A minibinder on the surface of a kinase-domain protein

The surface this binder covers is a patchwork of helices and loops, where aromatic and aliphatic side chains lie among polar groups and exposed backbone. It belongs to an aspartate/glutamate/uridylate kinase domain-containing protein. The binder has 91 residues and starts out resting mainly on its third and fourth helices. Every structure here is computed, so read each effect on binding as a prediction.

Target sequence: MSREIVQGFKDIKIDLVIKFGGSIVNDTEKTCALLKIINEATKNGKHILVIPGGGPPDKAIEKIYAKREFTMATAHEACALAQDQIGLILADPNYSEISIACRNIKDVRVAIQNRRTPILLPSQTLMSLDPVEYSWDITSDAIAGWVAWQIGVSKLIVLTDVDGIYAKDVSGNLLEDKLIEKILASEVVKLGHTSIDVCLAEWIKHGYINECVIVNGNYPERLDNILHEKTALSTHIYYSKSQFLAL

Starting binder: MEELREQFRELLEELRDTNPGVYERAEEMYRLYFEAGDVDLGAFFELRRAAWRELRRSVDDPEEYREQSQIAFALFEIIFEFRRRLREARQ

Predicted structure:
């Protein structure tokens, strides 16, 4: 088991990690359209790993925890399991004929070998991973980034419910008509609170992942265009070693 | 259960020379989890957090950090599985 876990990271071939925003699951038609696009890419030979976000179940737990009636440790585990619930839904045969729920990296490797689309149930990963700076700040974005980095995938797509990252004025207010099309990860970190998790932005800044694309999952054609290397309304976050010299 | 203990010990030895600080924390986890039995959820998170903090602090090279992260991840998956089995057995 232990050697298989480590060997799984070395032997697995994944072209792309897609973090599937949990809130999108509220819309079954858009969920189905997105999974169809992903599964067609899988059928065409692209090795795609899907990692779900927490969505409505996670939000419900956060709301209960706001009352502080149970421990943070319990809330953390409950939220991890909520993300698994979203993953199980995404893997349902009625949504997707070739997607399959995977509990760990070994399952992901088997699914790729069988030409299926693995949906990672992130609870074991979440419970095993802690970015240490912010015990409550670990998100599905951070998990998707960590897994992508560990399996040697240089590109991550984040399906979310916003178009991307917006520019901010000098007071820190969003300029809702100024979507950033392309931005260095070091600049994302300077922006502070954005539509992506700060931990993920820090990892891209340090070169652990080369690029991340934020795209609105409510417009499935945008994902389809990105997978075919066509233009789509989105934000591209990238690493450049020269960013520390040129900026 | 003996299988999980052996797997943990094998991975632990990979850290002995490469990251003594993470090794020490993982050895403490071994004693608490496999010798003392069940560890509450808060203690699990504190030990995990301390180990990841030490790993991030002690390794600058991205590829070395990636490799040691895989070992640390495997150790914590074993602990999580062990804790899960103990919880189920007590129900």
């Amino acid at each position: 088991m232990s050697r298989e876990i480590v060997q799984g990271f070395k032997d697995i071939k994944i072209d792309l990690v897609i973090k599937f925003g949990g809130s999108i699951v509220n819309d079954t038609e858009k969920t189905c359209a997105l999974l169809k696009i992903i599964n067609e890419a899988t059928k065409n030979g692209k090795h795609i790993l899907v990692i779900p976000g927490g969505g409505p179940p996670d939000k419900a737990i956060e709301k209960i925890y706001a009352k502080r009636e149970f421990t943070m440790a319990t809330a953390h585990e409950a939220c991890a399991l909520a993300q698994d619930q979203i993953g199980l839904i995404l893997a349902d045969p009625n949504y997707s004929e070739i997607s399959i729920a995977c509990r760990n990296i070994k399952d992901v490797r088997v699914a790729i070998q069988n030409r299926r689309t693995p949906i990672l149930l992130p609870s074991q990963t979440l419970m095993s991973l802690d970015p240490v700076e912010y015990s409550w700040d670990i998100t599905s974005d951070a998990i998707a980034g960590w897994v992508a980095w560990q399996i040697g995938v240089s590109k991550l797509i984040v399906l979310t419910d916003v178009d991307g990252i917006y520019a901010k004025d000098v007071s820190g207010n969003l300029l809702e008509d100024k979507l950033i099309e392309k931005i260095l990860a070091s600049e994302v970190v300077k922006l502070g609170h954005t539509s992506i998790d700060v931990c993920l932005a820090e990892w891209i800044k340090h070169g652990y992942i080369n690029e991340c694309v934020i795209v609105n999952g409510n417009y499935p054609e945008r994902l389809d265009n990105i997978l075919h290397e066509k233009t789509a309304l989105s934000t591209h976050i990238y690493y450049s070693k020269s960013q520390f010299l040129a900026l | 259960m003996e299988e999980l203990r052996e797997q943990f010990r094998e991975l632990l030895e990979e850290l002995r020379d490469t990251n003594p600080g993470v090794y020490e924390r993982a050895e403490e986890m071994y004693r608490l989890y496999f010798e003392a039995g069940d560890v509450d959820l808060g203690a699990f998170f504190e030990l995990r957090r301390a180990a990841w903090r030490e790993l991030r602090r002690s390794v600058d090279d991205p590829e070395e950090y990636r490799e040691q992260s895989q070992i640390a991840f495997a150790l914590f998956e074993i602990i999580f599985e062990f804790r899960r089995r103990l919880r189920e057995a007590r129900q």

Each mutant is built on the baseline, the best design up to that point. Changed residues are always the binder's, and the partners they touch are the target's.

We begin with Q7H, L11M and R56I. In helix 1, Q7 has no steady partner and L11 grazes target S2 and V6, while R56 in helix 3 forms a salt bridge with E133. The model predicts impaired binding. It cannot place this mutant reliably, so losing the salt bridge is only a plausible explanation.

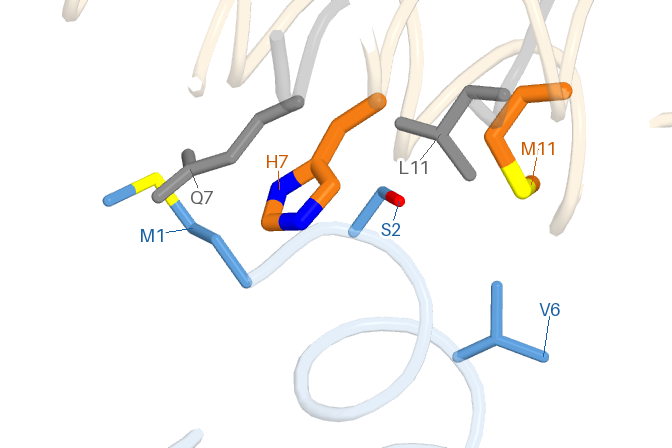
L11M and Q7H near target M1, S2 and V6, with old side chains gray, new ones orange and target residues blue. In every panel, a dashed line is a polar contact in that particular model; the text goes by what most predictions agree on, which may be fewer bonds.

R66T, Q70H and F80H all fall in helix 4. R66 hydrogen-bonds to the backbone of target W149 and Q150, Q70 bonds to Q150 and touches F9, and F80 rests on M127. In silico, affinity declines relative to the baseline. The binding mode is uncertain, and with several interface residues replaced together I cannot assign the blame.

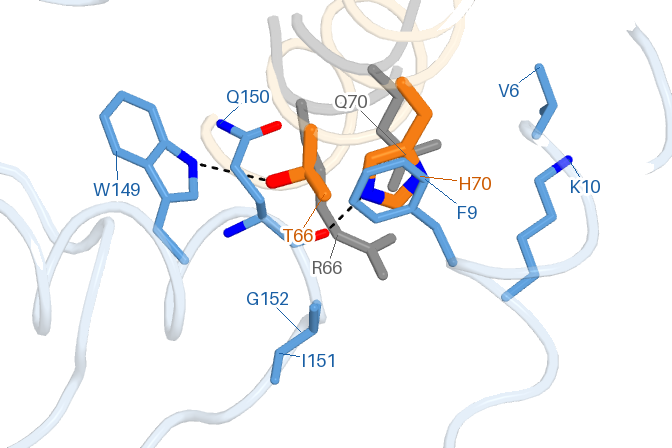
Q70H and R66T with target F9, W149 and Q150.

Next come L4V, at a position without steady contact, and F73M, whose ring lies against target F9, T125, S128 and W146. The predicted call is reduced binding. No dependable structure emerges, though flexible methionine may fill that site less well.

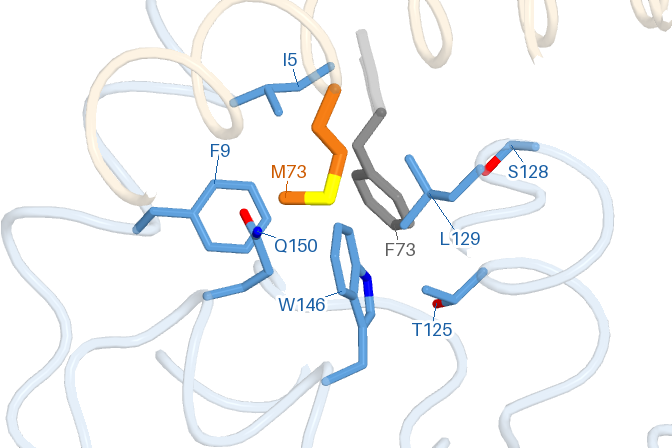
F73M with target F9, T125, S128 and W146.

Consider E10R, R49K and Y65F. E10 brushes target S2, R49 brushes D130 and S135, and Y65 lies on W149 and Y208. Together they tend to worsen predicted binding. The placement is again unreliable, leaving no contacts to explain the result.

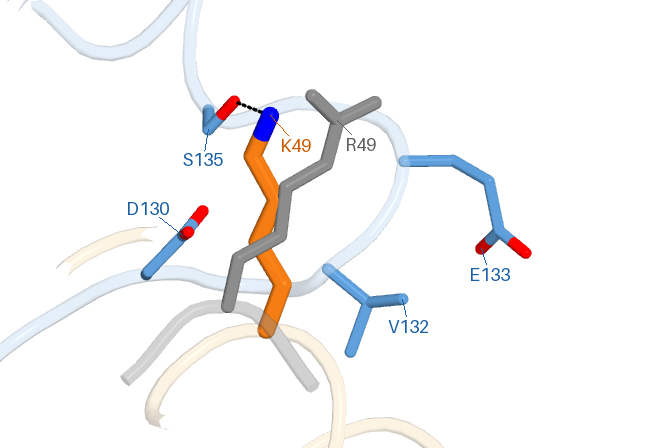
R49K with target D130, E133 and S135.

P62R and A74E alter helix 4, where P62 touches target Y208 and A74 just reaches V6. This mutant is predicted to engage the target more strongly than the baseline does, and both changes carry forward. R62 keeps Y208 and hydrogen-bonds to the backbone of H206 and G207, while E74 forms a salt bridge with R3. Both longer side chains find polar partners, so either could be responsible.

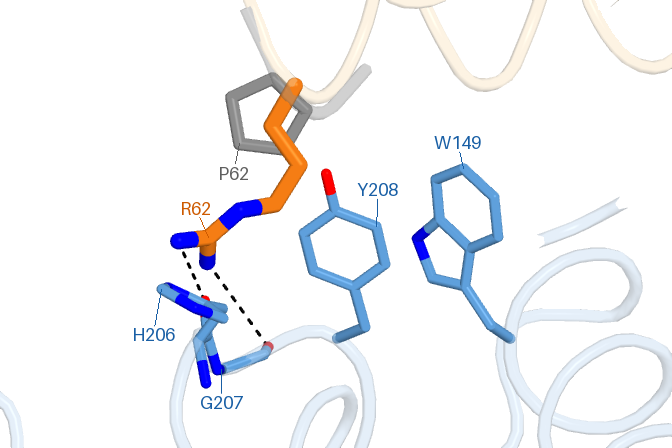
P62R with target H206, G207 and Y208.

Q70L comes alone, replacing the glutamine that touches target F9 and hydrogen-bonds to Q150. The model predicts greatly improved binding, and this becomes the baseline. L70 nestles among I5, V6, F9 and Q150, and helix 1 gains contact with the target's N terminus, although the bridge from E74 to R3 goes. I infer that this largely greasy spot rewards nonpolar burial more than it does glutamine's hydrogen bonds.

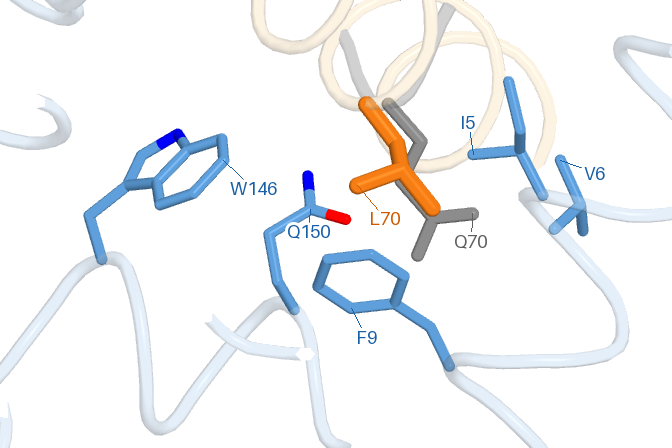
Q70L with target I5, V6, F9 and Q150.

F73L and F80Y change two rings on helix 4. F73 now contacts target T125, S128, L129 and W146, and F80 contacts Q124 and M127. Computed affinity falls far below the baseline. Without a trustworthy structure, this mutant cannot tell us which change is costly.

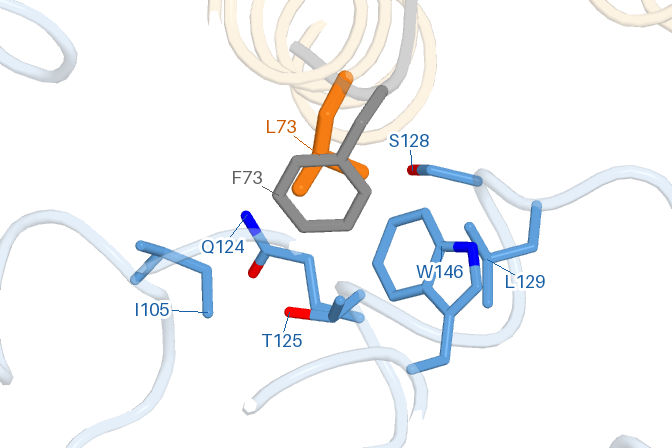
F73L with target T125, S128, L129 and W146.

Now F73L is combined with E14M and F45L. F73 has the same partners, E14 hydrogen-bonds to target M1 and S2, and F45 in helix 3 lies against A73, H76 and M127. The prediction is enhanced binding, and all three changes stay. L73 fits against I105, T125, S128 and L129, M14 touches V6, and L45 only skims M127. Binder R56 and E74 gain salt bridges with target D130 and R109. Leucine is evidently acceptable at 73, which casts suspicion on F80Y in the previous mutant.

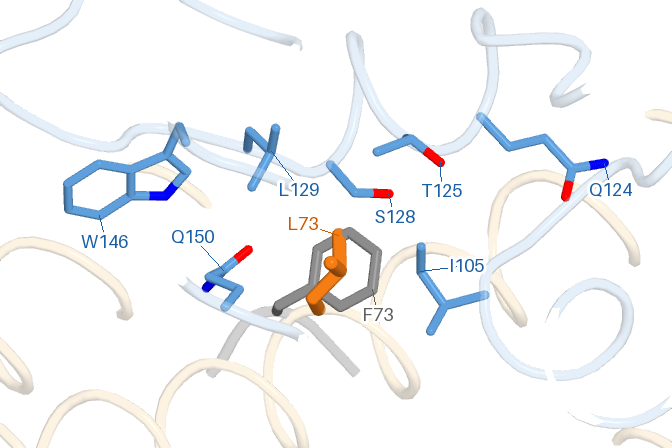
F73L with target I105, T125, S128 and L129.

Take R56Q, R66H and F80Y. R56 pairs with target D130, R66 lies along W149 and Q150 and bonds to the latter's backbone, and F80 covers Q124 and M127. This set makes predicted binding much worse. Q56 trades its salt bridge for contact with W149, H66 bonds to the W149 backbone, and Y80 loses M127. Binder R62 also lets go of H206 and Y208. Both the lost arginines and the added hydroxyl could contribute.

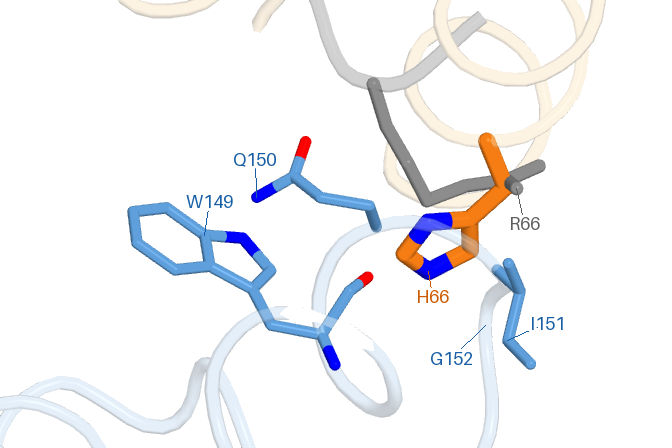
R66H with target W149, Q150, I151 and G152.

In the mutant with Q7E, Y65F and E67R, the outgoing Q7 grazes target K106, Y65 rests on W149, and E67 grazes K10. It is expected to bind more strongly than the baseline, and takes its place. E7 forms a salt bridge with K106, F65 keeps W149, and R67 has no steady partner. The new charge pair is the most visible explanation, though untested alone. Y65F has now appeared in both a loss and a gain, so I would call it tolerated.

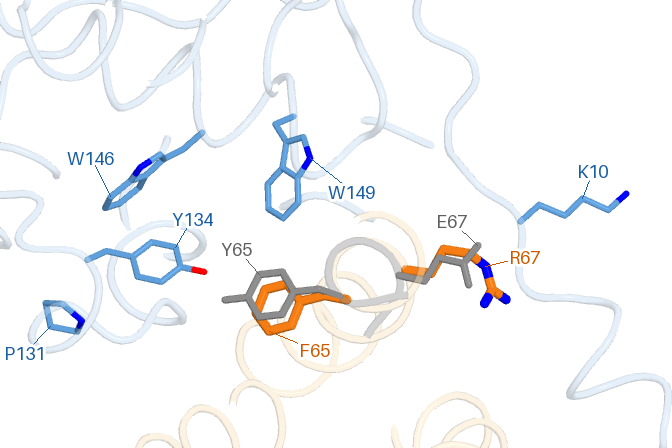
Y65F and E67R with target K10, W146 and W149.

T18V changes a helix 1 residue with no steady contact, and S69G removes a hydrogen bond from helix 4 to target Q150. Modelled binding improves, and both are kept. V18 touches I5, G69 scarcely meets Q150, and binder R62 gains W149. Valine may extend the nonpolar contact, or glycine may let the helix settle differently.

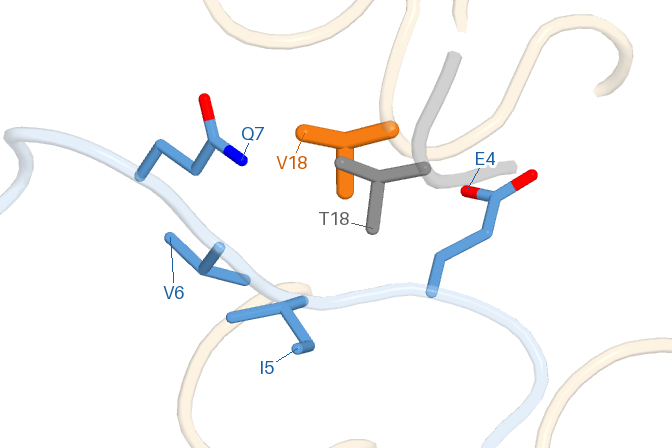
T18V with target E4, I5, V6 and Q7.

W52H, E77Q and F80Y follow. W52 lies along target L129 to P131 and bonds to the backbone of S128 and L129. E77 hydrogen-bonds to T125, S128 and the I105 backbone, and F80 touches Q124, M127 and S128. In silico, affinity drops sharply. H52 has no steady contact, Q77 keeps its bonds to I105 and T125, and Y80 bonds to the M127 backbone but leaves S128. Histidine is probably too small to replace tryptophan, and F80Y once more accompanies a large loss.

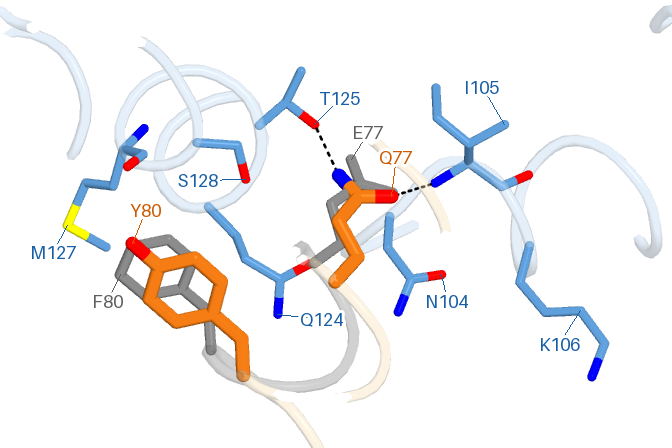
E77Q and F80Y with target I105, Q124, T125, M127 and S128.

M14S, V18A and R66N each shorten a side chain. M14 touches target F9, V18 touches I5, and R66 now pairs with D11 as well as gripping W149, Q150 and G152. The predicted call is much weaker binding. The binder shifts, with S14 on V6, A18 out of contact, and N66 only brushing K13, I14, I151 and V153. Losing nonpolar contact and the arginine's anchorage together probably unseats it.

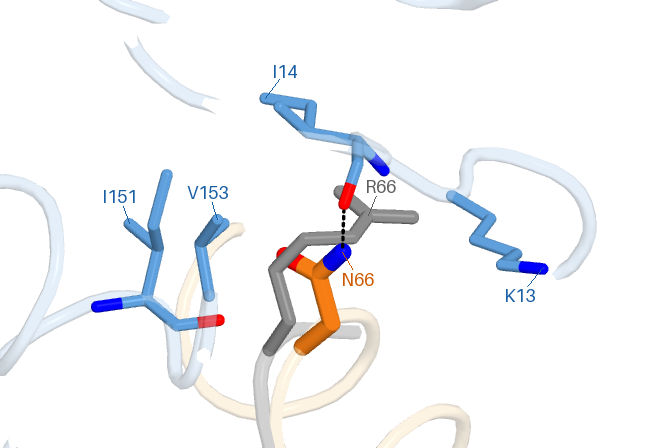
R66N with target K13, I14, I151 and V153, the old binder overlaid on the new pose.

Consider E64L, at a helix 4 position with no steady target contact. It leaves predicted binding about where it was, and the baseline stands. Leucine finds no partner either, which presumably explains why so different a side chain matters so little.

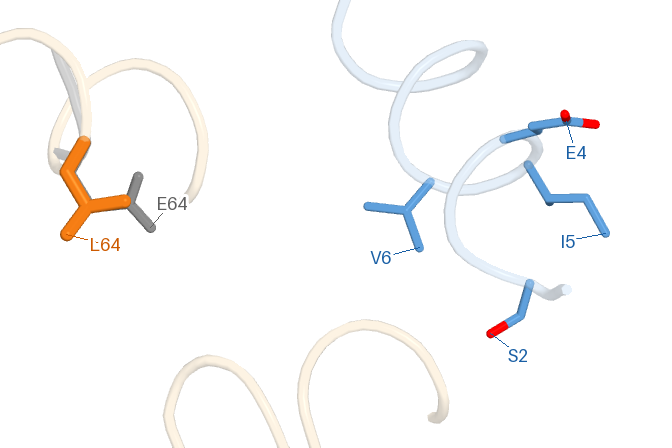
E64L with target S2, E4, I5 and V6.

D17S and E74F replace an aspartate without a steady partner and a glutamate that touches target F9 and I105 and bridges to R109. The mutant is predicted to engage the target far less strongly than the baseline. S17 remains unpartnered, and F74 touches V6, F9, I105 and K106, but the binder moves and its L11 and M14 lose F9. The ring likely crowds helix 1 away while forfeiting the salt bridge.

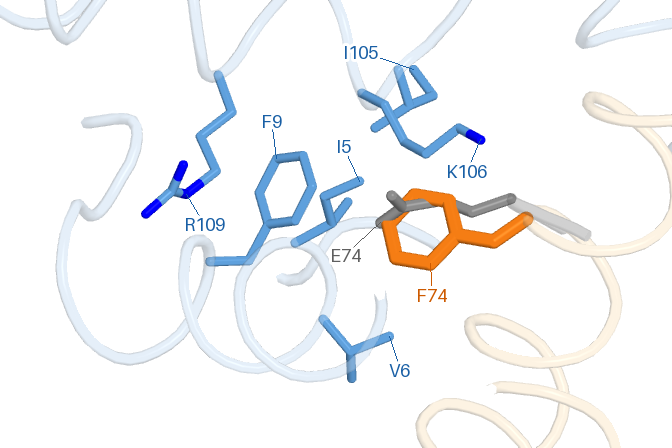
E74F with target V6, F9, I105, K106 and R109.

With P20Y, E64H and E81Y, only E81 starts with a steady contact, a hydrogen bond to target Q124. The model predicts severely impaired binding. Y20 and H64 make no steady contact, Y81 merely skims Q124, and binder E77 and F80 lose Q124 and S128, respectively. This end of helix 4 may loosen, although replacing the helix 2 proline could also disturb the binder's fold.

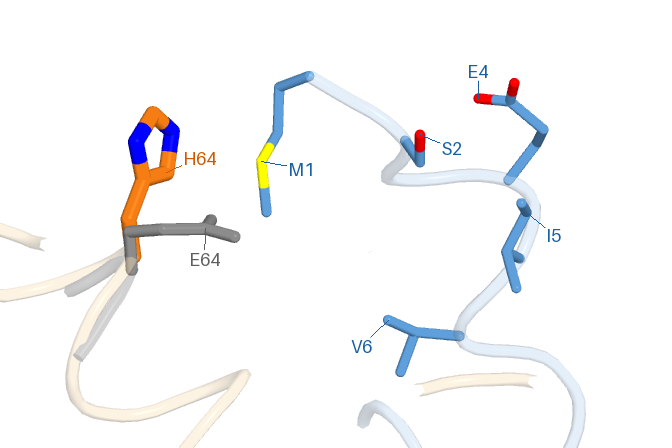
E64H with target M1, S2, E4, I5 and V6.

E7M, W52Y and R57L involve the salt bridge to target K106, the tryptophan on the S128 to P131 stretch, and an arginine with no steady partner. Computed affinity declines steeply. M7 touches K106 but cannot pair with its charge, Y52 loses P131 and the backbone hydrogen bonds, and L57 stays out of contact. As with histidine, a smaller ring seems a poor substitute at 52, though the lost salt bridge may matter too.

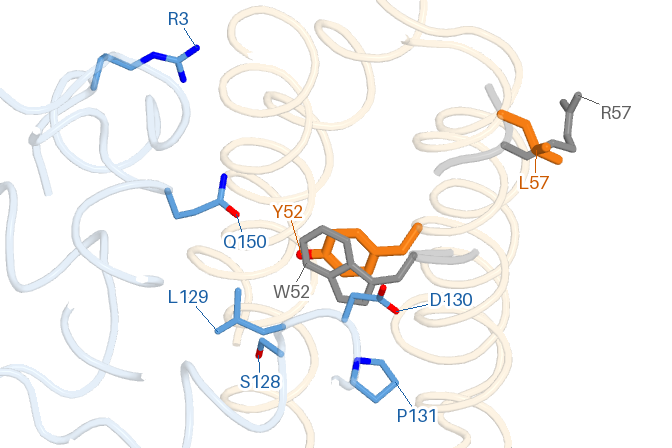
W52Y and R57L with target S128, L129, D130 and P131.

M14E, L70R and R84E place charges where M14 touches target F9, L70 touches F9 and I151, and R84 sits close to the like-charged R103. The prediction is strongly reduced binding. E14 loses contact, R70 only grazes K10 and Q150, and E84 grazes Q124. Binder E81 gains a salt bridge with R103, but this apparently cannot make up for stripping the nonpolar cover from F9.

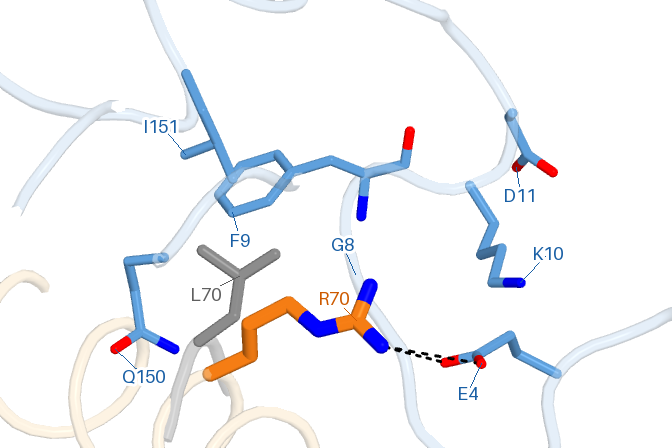
L70R with target F9, K10, Q150 and I151.

The best design overall is the baseline reached with T18V and S69G, which also carries Q7E, E14M, F45L, R62 in place of P62, Y65F, E67R, Q70L, F73L and A74E. It is predicted to bind far better than the start, with a confidently modelled interface.

Final binder: MEELREEFRELLEMLRDVNPGVYERAEEMYRLYFEAGDVDLGAFLELRRAAWRELRRSVDDREEFRRQGLIALELFEIIFEFRRRLREARQ

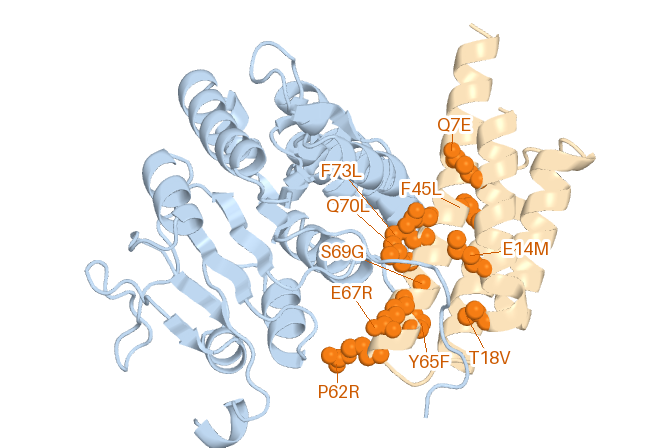
The final complex, with the target pale blue, the binder pale orange and side chains that differ from the start as orange spheres.

Above all, the predictions favor nonpolar cover for target F9 and its neighbors. Leucine at binder position 70 is the only gain traced to a single change, and L11, M14, V18 and I71 complete that surface. Along the target's T125 to P131 stretch, the favored residues are leucine or phenylalanine at 73, phenylalanine at 80 and tryptophan at 52, while F65 rests on W149.

Around these contacts, the models favor matched polar partners: binder E7 with target K106, E74 with R109, R56 with D130 and R66 with D11. R62 reaches the H206 backbone, E77 bonds to I105 and T125, and E81 bonds to Q124.

They disfavor polar or charged residues at 14 and 70, smaller rings at 52, shorter side chains at 66, a bulky ring at 74, and tyrosine or histidine at 80. Most of these warnings come from combined changes, so they are less certain than the case for L70.